The starting design is a 71-residue minibinder with two helices, set against a bacteriophage protein from Xenorhabdus, possibly a single domain of it. All structures here are computed, and every effect on binding is a judgement drawn from a modelled interface rather than a measurement.

Target sequence: MINERLIFTETELSEFNDLMINSFLAQKLNLPLSGNARIWFAGEVDVQLKDGTKFDFNDPNIALPLIVKNKINIDHRESIKVGALASLSGFQHISAVDKAPVRAAMKVLLMMDRIEL

Starting binder sequence: MIDVKSMTRLQKFELMIFAYNRLNLIENILEIADEKDSLSESAKETLKKIYKILEKIYKELIKEVKKQKRQ

Folding the sequences together gives this model.
């Protein structure tokens, strides 16, 4: 843990729902979460920031800056039978496929050593 | 103390999310308490002890999930 960053494999990410993706993106970005005491058994997520705003990659205002800043390619070519392929520009082995193009890009961010904000 | 080594991989990830959220919660409570002088020193000390326990658990979880990536 000491001075080490969270880096996930594609296999690990295949098990993540959107809640887990948002939560680990927030951790990896060191975002100031509100930390409110939502009830876990109700399925609620504490991905609300300290200023009260919601961090959700399904919001283009959240996802698009991250995709552009980190130079994530999203490929919709006919050869991609299910969804889209996201990859880190210049490092094609850092890639993920998802039926939701933005989720594929978020998985690439979680596979990277460091995310630029 | 929770034995993180006996947990499944998914359980470890879920606990990491929970721990990070609770660490942020305690930080926010202590920040507000310092601004408003709204908690006793005993209450602050208790929260700081809980924070250290959670931080230790979180760090151990990071270590464990990194070990599982080595194949």
């Amino acid at each position: 843990m000491i001075n080490e960053r969270l880096i996930f494999t594609e296999t690990e990410l295949s098990e993540f729902n959107d809640l887990m993706i948002n939560s680990f993106l927030a951790q990896k970005l060191n975002l100031p979460l509100s930390g409110n005491a939502r009830i876990w058994f109700a399925g609620e997520v504490d991905v609300q920031l300290k200023d009260g705003t919601k961090f959700d990659f399904n919001d283009p205002n959240i996802a698009l800056p991250l995709i552009v800043k980190n130079k994530i390619n999203i490929d919709h070519r006919e050869s991609i039978k299910v969804g889209a392929l996201a990859s880190l520009s210049g490092f094609q082995h850092i890639s993920a496929v998802d039926k939701a193009p933005v989720r594929a890009a978020m998985k690439v961010l979680l596979m990277m050593d460091r995310i630029e904000l | 103390m929770i034995d993180v080594k006996s947990m499944t991989r998914l359980q470890k990830f879920e606990l990491m999310i929970f721990a990070y959220n609770r660490l942020n919660l305690i930080e926010n409570i202590l920040e507000i308490a310092d601004e408003k002088d709204s908690l006793s020193e005993s209450a602050k000390e208790t929260l700081k002890k809980i924070y250290k326990i959670l931080e230790k658990i979180y760090k151990e979880l990071i270590k464990e999930v990194k070990k599982q990536k080595r194949q």

The first helix supplies most of the interface. Its Leu10, Phe13, Met16, Ile17 and Phe18 cover a largely hydrophobic target surface that includes Leu6, Phe8, Phe16, Met20, Phe24 and Trp40. Further along, binder Tyr20, Asn21, Asn24, Leu25 and Asn28 follow the target loop around Leu33 and Gly35. Salt bridges join binder Arg9 to target Glu12 and binder Glu31 to target Lys50. From the second helix, Tyr58, Ile62, Lys66 and Lys69 reach target Gln27, Leu6, Glu4 and Ile7, respectively. Each variant is made from the current lead, initially this design, and compared with it.

The K69R variant is predicted to be a much stronger binder than the starting design. Binder Lys69 hydrogen-bonds to the backbone of target Ile7. Arginine keeps that bond, lies against target Thr9 and Glu12, and forms a salt bridge with Glu12. Its broad guanidinium group can serve a backbone carbonyl and a carboxylate at once, which probably explains the gain. Elsewhere, binder Leu23 meets target Ile2, while binder Lys66 loses its salt bridge to target Glu4. This variant becomes the current lead.

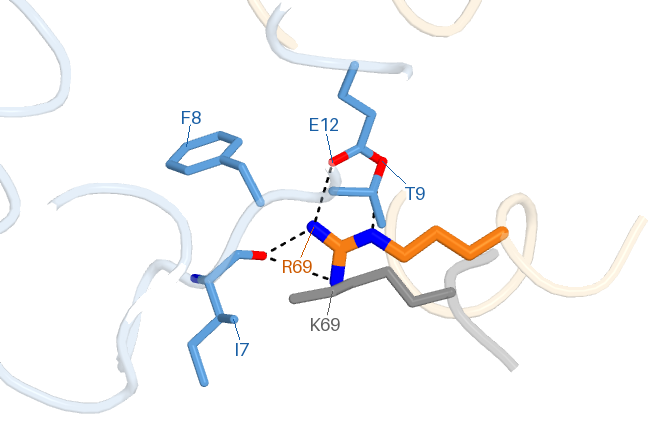
K69R beside target Ile7, Thr9 and Glu12, with the old side chain in gray, the new one in orange and target residues in blue. Each close-up shows one of several predicted models, with close polar atoms joined by dashes; only those that persist from model to model count as bonds in the text.

In the F18I/L23M variant, predicted recognition of the target improves. Both changes are hydrophobic swaps in the first helix, and each keeps its partner: target Trp40 for position 18 and target Ile2 for position 23. A better fit is plausible, but the contacts neither explain the gain nor show which change supplies it. Both are carried forward.

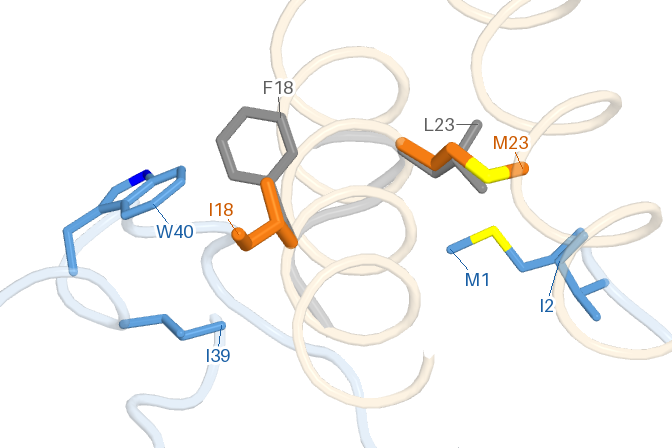
F18I and L23M with target Met1, Ile2, Ile39 and Trp40.

With E27F, E55L and R69H together, the modelled complex weakens sharply. In the lead, binder Glu27 and Glu55 touch target Met1 and Ile2, and Arg69 holds target Ile7 and Glu12. None of the replacements keeps a lasting contact, and the binder adopts another pose. Histidine is shorter than arginine and mostly uncharged, making it a likely contributor, though the other changes may share responsibility. The lead is retained.

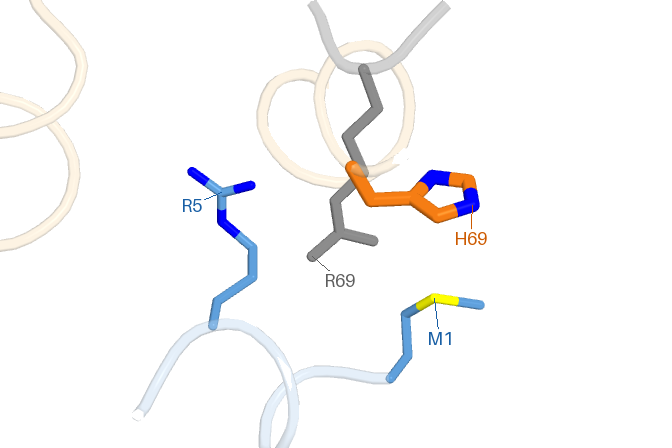
R69H near target Met1 and Arg5, with the previous binder superimposed on the new pose.

If L10F and N21H are applied, binding is expected to go down. Phenylalanine at binder position 10 meets the same target residues as leucine, Glu15 and Met20. His21 leaves target Gly35, which asparagine touched, to hydrogen-bond with Ser23 and contact Leu33 and Val47. The added contacts bring no net benefit, perhaps because one or both rings fit less comfortably. Neither change is kept.

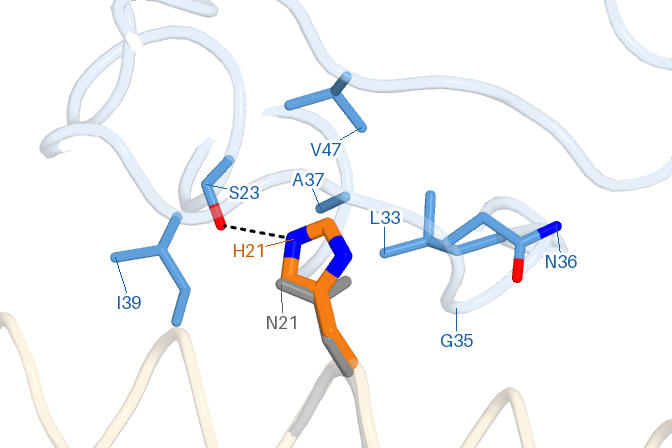
N21H among target Ser23, Leu33, Gly35 and Val47.

For K12L, I62V and K67R together, the computed outcome is positive for binding. Binder positions 12 and 67 have no persistent target contact before or after, and the smaller Val62 touches target Glu4 as Ile62 does in the lead. The differences lie nearby: binder Arg9 trades its salt bridge with target Glu15 for one with Glu12, and binder Tyr58 gains contact with target Glu4. Binder Phe13 and Arg69 lose touch with target Met20 and Thr9, respectively. The interface may settle more favorably, but no single change can be credited. All three enter the current lead.

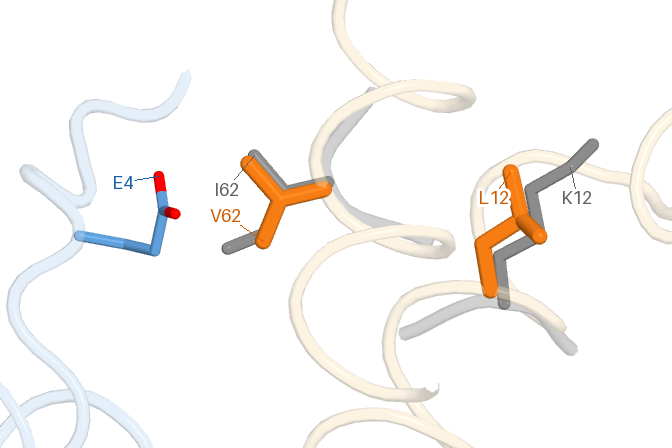
I62V and K12L, shown with target Glu4.

The L25Y/D37G variant is predicted to bind about as well as the current lead. Binder Tyr25 keeps leucine's contact with target Gly35 and extends to Asn36, while position 37, in a binder loop, stays clear of the target. Binder Phe13 also regains target Met20. These extra contacts appear to add little, and the lead stands.

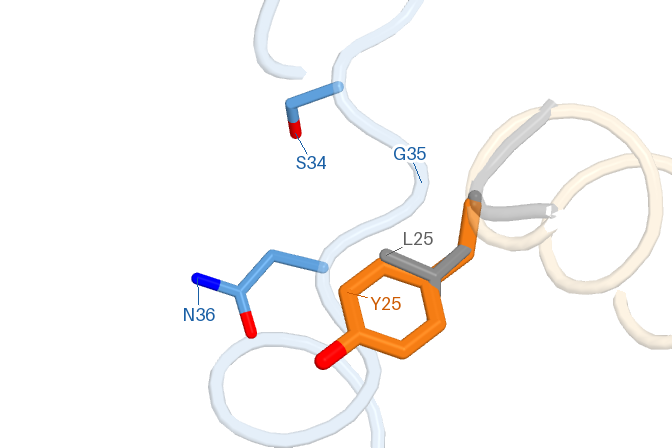
L25Y beside target Ser34, Gly35 and Asn36.

In the N28G/Y58E/R69D variant, predicted recognition is far poorer. In the lead, binder Asn28 hydrogen-bonds to the backbone of target Leu33 and Ser34, Tyr58 contacts target Ile2, Glu4 and Gln27, and Arg69 pairs with target Glu12. The variant cannot be placed reliably on the target, so its contacts are unknown. Glycine removes the hydrogen-bonding side chain, and the new carboxylates could be repelled by target Glu4 and Glu12. Any of these could contribute, and the set is discarded.

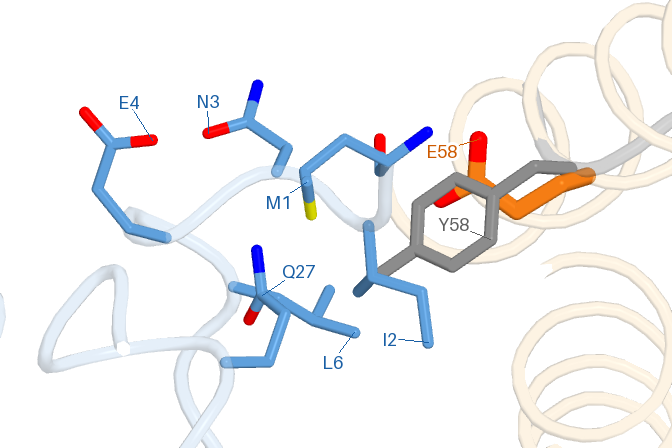
Y58E with target Ile2, Glu4, Leu6 and Gln27.

Owing to M16I, N28E and V65R in combination, the modelled complex weakens greatly. Binder Met16 rests against target Phe24, which the shorter, branched isoleucine only grazes. Glu28 still bonds to the target loop, at Ser34 and Gly35, but lacks asparagine's bond to the Leu33 backbone. Where Val65 only brushed target Glu12, Arg65 forms a salt bridge with it and reaches Ile7 and Phe8. Binder Arg9 meanwhile switches from target Glu12 to Glu15, and binder Leu10 and Glu14 lose contact with target Glu15 and Met20, respectively. Looser packing and competition among arginines are possible causes. The lead is unchanged.

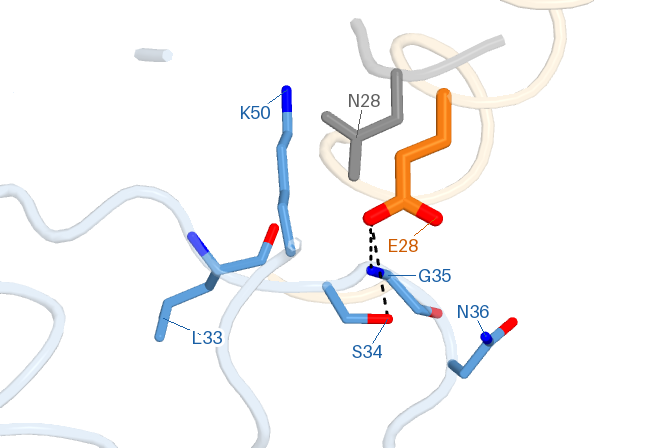
N28E beside target Leu33, Ser34, Gly35 and Lys50.

If E55Q and R69Y are applied, binding is expected to fall steeply. Binder position 55 gives up only faint contact with target Met1 and Ile2. Tyr69 abandons arginine's bonds to target Ile7 and Glu12 and lies against Phe16 and Met20 instead. The binder shifts, and its Leu10, Phe13 and Asn24 lose target Met20, Glu12 and Leu33, respectively. Loss of the charged anchor is the likelier cause, though it is not isolated. Neither change is adopted.

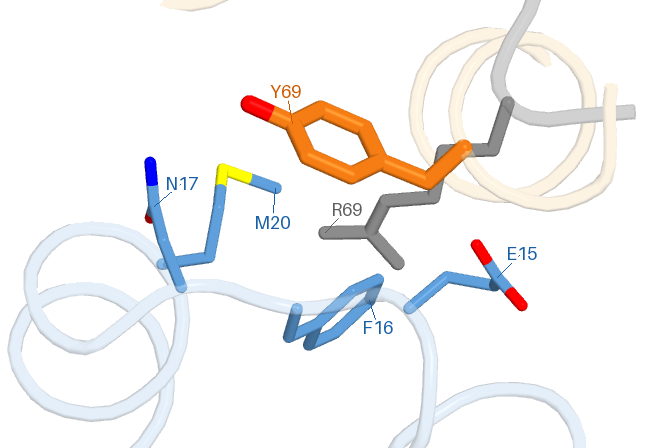
R69Y near target Glu15, Phe16 and Met20, with the previous binder overlaid on the new pose.

For Y20R, the computed outcome is negative for binding. Binder Tyr20, midway along the first helix, lies against target Ile2, Gln27 and Leu33. Arginine holds no lasting contact, and the binder docks differently. A flexible, charged chain seems a poor substitute for a ring between these mostly nonpolar partners. Tyrosine stays.

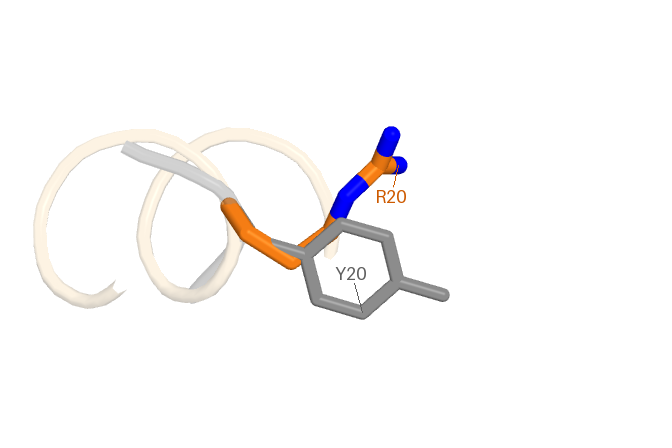
Y20R, with the previous binder overlaid on the new pose and no target residue close enough to draw.

The I29T/R70A variant is predicted to bind much like the current lead. Neither binder position engages the target before or after, which probably explains the tolerance. Binder Phe13 picks up target Met20 without evident benefit, and the lead is retained.

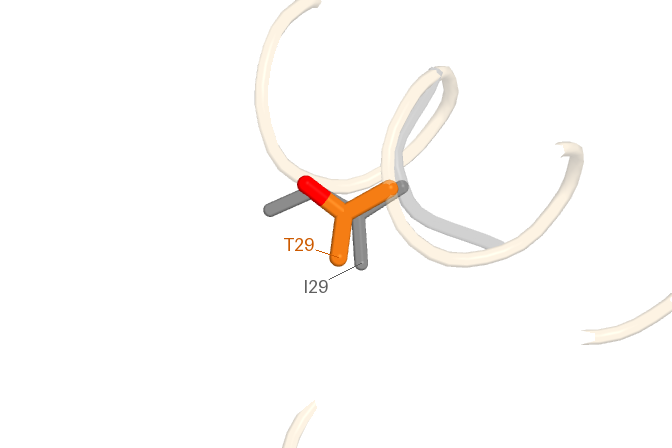
I29T, with no target residue near enough to be shown.

With L25Y alone, predicted recognition is roughly equal to that of the current lead. Binder Tyr25 touches target Gly35 just as leucine does, and binder Phe13 again reaches target Met20. The site appears to have room for a ring without rewarding it. Leucine is kept.

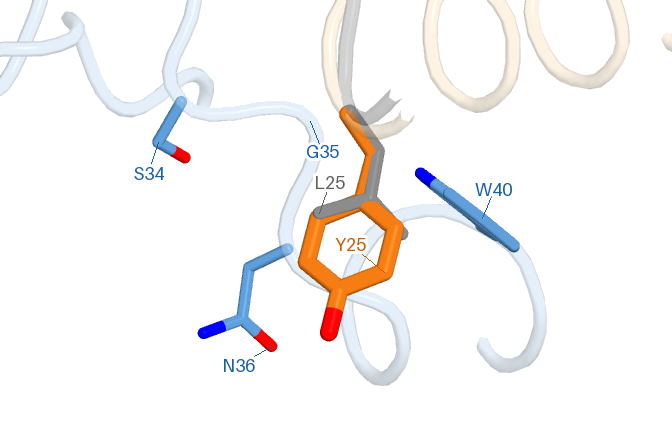
L25Y with target Ser34, Gly35, Asn36 and Trp40.

After N24F, the modelled complex is about as stable as before. Binder Asn24 contacts target Leu33, and phenylalanine adds target Met1 and Pro32. The Phe13 contact with target Met20 also recurs. The chain end and loop may be too exposed or mobile to repay the added hydrophobic surface. The change is not carried forward.

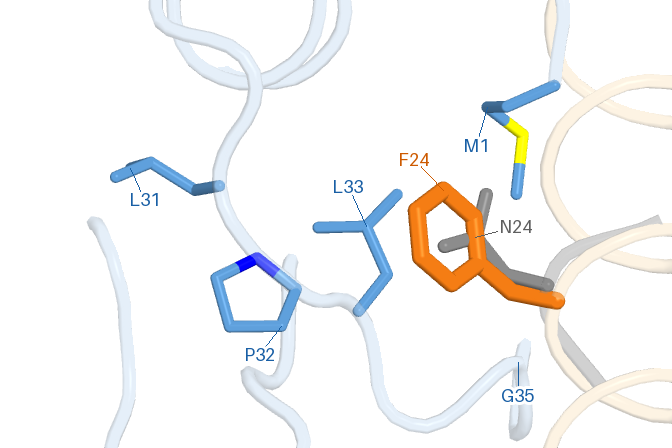
N24F beside target Met1, Pro32 and Leu33.

If L25Y, Y58F and V62H are applied, binding is expected to stay flat. Binder Tyr25 remains on target Gly35. Phe58 lacks the hydroxyl that bonded to target Gln27, but its ring touches that residue along with Ile2, Glu4 and Leu6. His62 turns valine's simple contact with target Glu4 into a hydrogen bond and reaches Leu6, while binder Lys59 also meets Glu4. The tyrosine hydroxyl thus seems dispensable here, although the new contacts could be offsetting its loss. The lead stands.

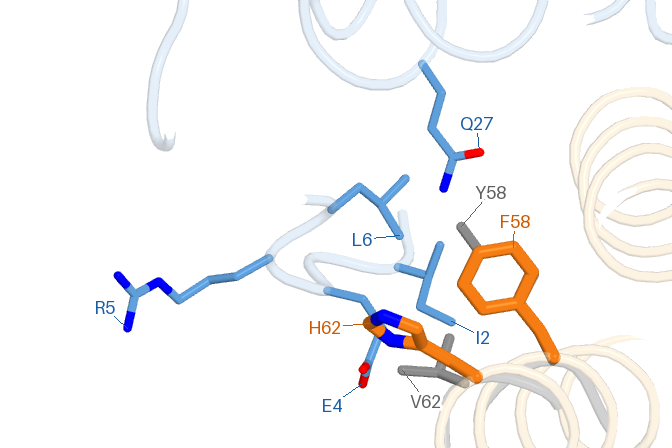
Y58F and V62H with target Ile2, Glu4, Leu6 and Gln27.

For I53T, the computed effect on binding is unfavorable. Neither side chain at this second-helix position has a stable target contact, yet the binder takes a different pose. The contacts do not explain the result, though a smaller, polar residue might disturb the binder's own helical packing. Isoleucine is retained.

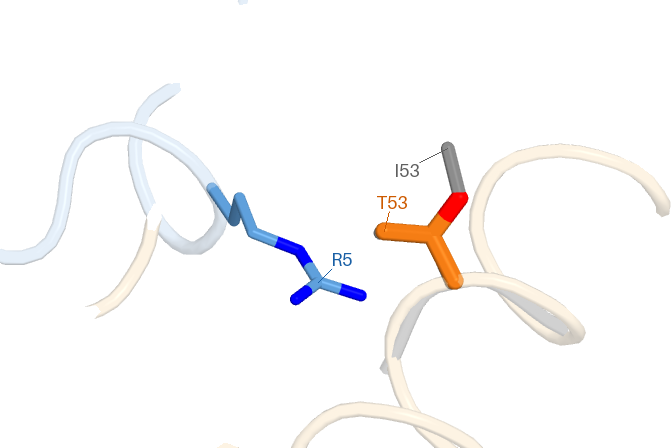
I53T near target Arg5, with the previous binder superimposed on the new pose.

The N24H variant is predicted to be essentially no different from the current lead. Binder His24 keeps asparagine's contact with target Leu33 and adds Met1. As with phenylalanine, reaching the target's first residue seems to bring nothing, and asparagine stays.

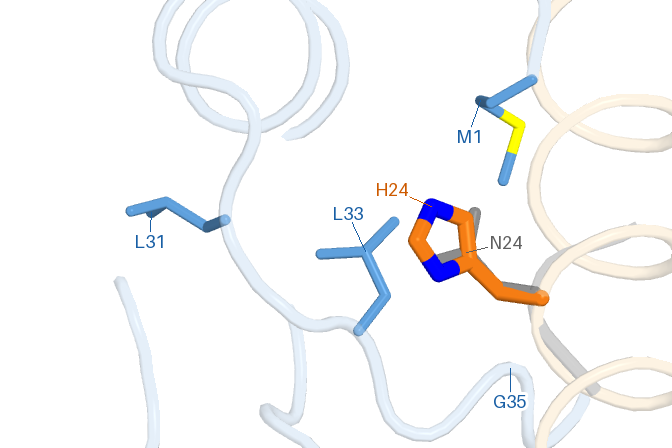
N24H beside target Met1, Leu31, Leu33 and Gly35.

In the Y20Q variant, predicted recognition is far poorer than in the current lead. Glutamine keeps none of binder Tyr20's contacts with target Ile2, Gln27 and Leu33, and the binder relocates. Since a neutral replacement also fares badly, the missing ring is a better explanation for both Tyr20 variants than charge alone. The change is rejected.

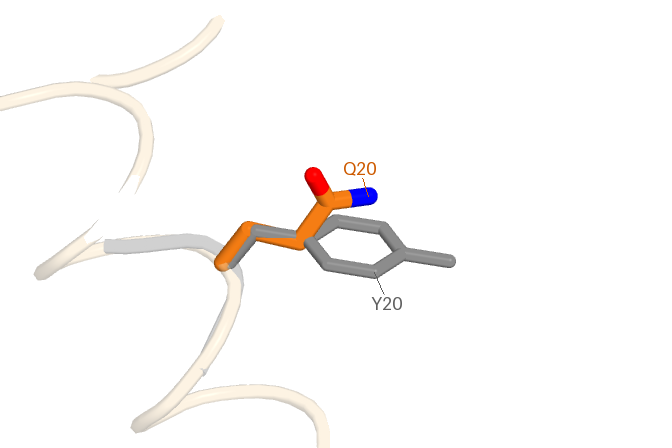
Y20Q, with the previous binder superimposed on the new pose and no target residue within drawing range.

With M23I, N24Y and R69F together, the modelled complex weakens markedly. Binder Ile23 still meets target Ile2, but Tyr24 leaves target Leu33 for Asn30 and Pro32. Phe69 exchanges the bonds to target Ile7 and Glu12 for contact with Phe16 and Met20, and the pose changes. The resemblance to the variant containing R69Y points to position 69, without excluding the other changes. The lead is kept.

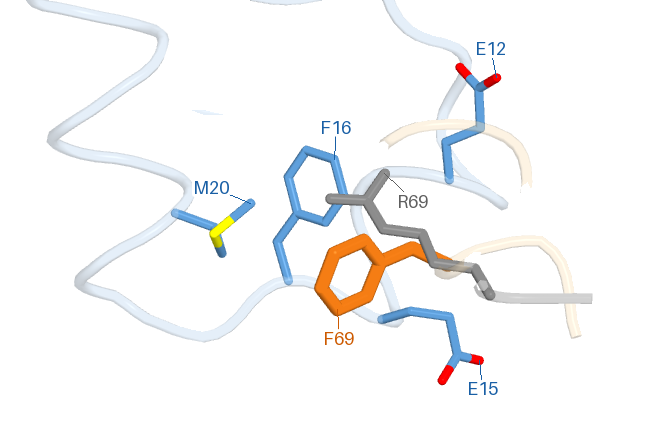
R69F with target Glu12, Glu15, Phe16 and Met20, the previous binder overlaid on the new pose.

If F13I is applied, binding is expected to drop sharply. Binder Phe13 sits among target Phe8, Phe16 and Phe24 and touches Glu12. Isoleucine still reaches those phenylalanines and swaps Glu12 for Met20, so the partners change little. The likely loss is in the quality of packing, since a smaller, branched chain cannot fill the site or meet the surrounding rings as an aromatic one does. Phenylalanine stays.

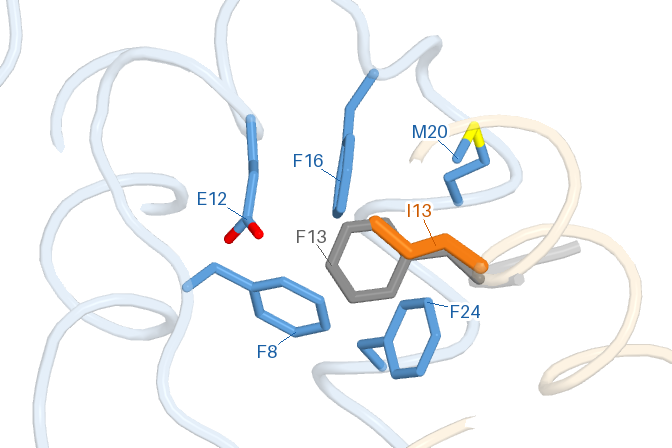
F13I among target Phe8, Glu12, Phe16, Met20 and Phe24.

The best design overall carries K12L, F18I, L23M, I62V, K67R and K69R. Its interface is modelled with confidence, and it is predicted to bind far better than the starting design.

Final binder sequence: MIDVKSMTRLQLFELMIIAYNRMNLIENILEIADEKDSLSESAKETLKKIYKILEKIYKELVKEVKRQRRQ

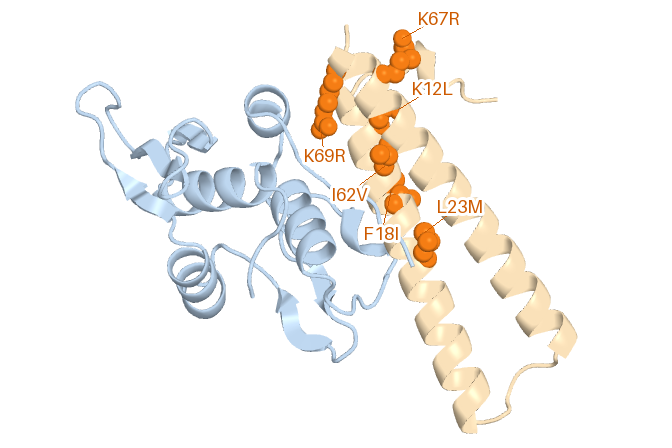
The final complex, with the target in pale blue, the binder in pale orange and the side chains that differ from the start as orange spheres.

Against this target, the predictions favor a hydrophobic helix face held in place by polar anchors. The clearest preferences, each supported by a single change, are an aromatic ring at binder position 13 within the target's phenylalanine cluster, tyrosine at 20 against target Ile2, Gln27 and Leu33, and arginine at 69 linking the target's Ile7 backbone to Glu12. Binder Leu10, Met16, Ile17, Ile18 and Met23 complete the nonpolar face. Asn28 on the target loop, a ring at 58, and the salt bridges from Arg9 and Glu31 belong to the favored interface, though their separate contributions are untested.

Binder positions 24 and 25 can accept rings without predicted gain, so extra contacts alone are a poor guide. The predictions argue against an aliphatic replacement at 13, flexible polar chains at 20, and combinations that remove Arg69. They also favor keeping Ile53, even though it makes no lasting contact with the target.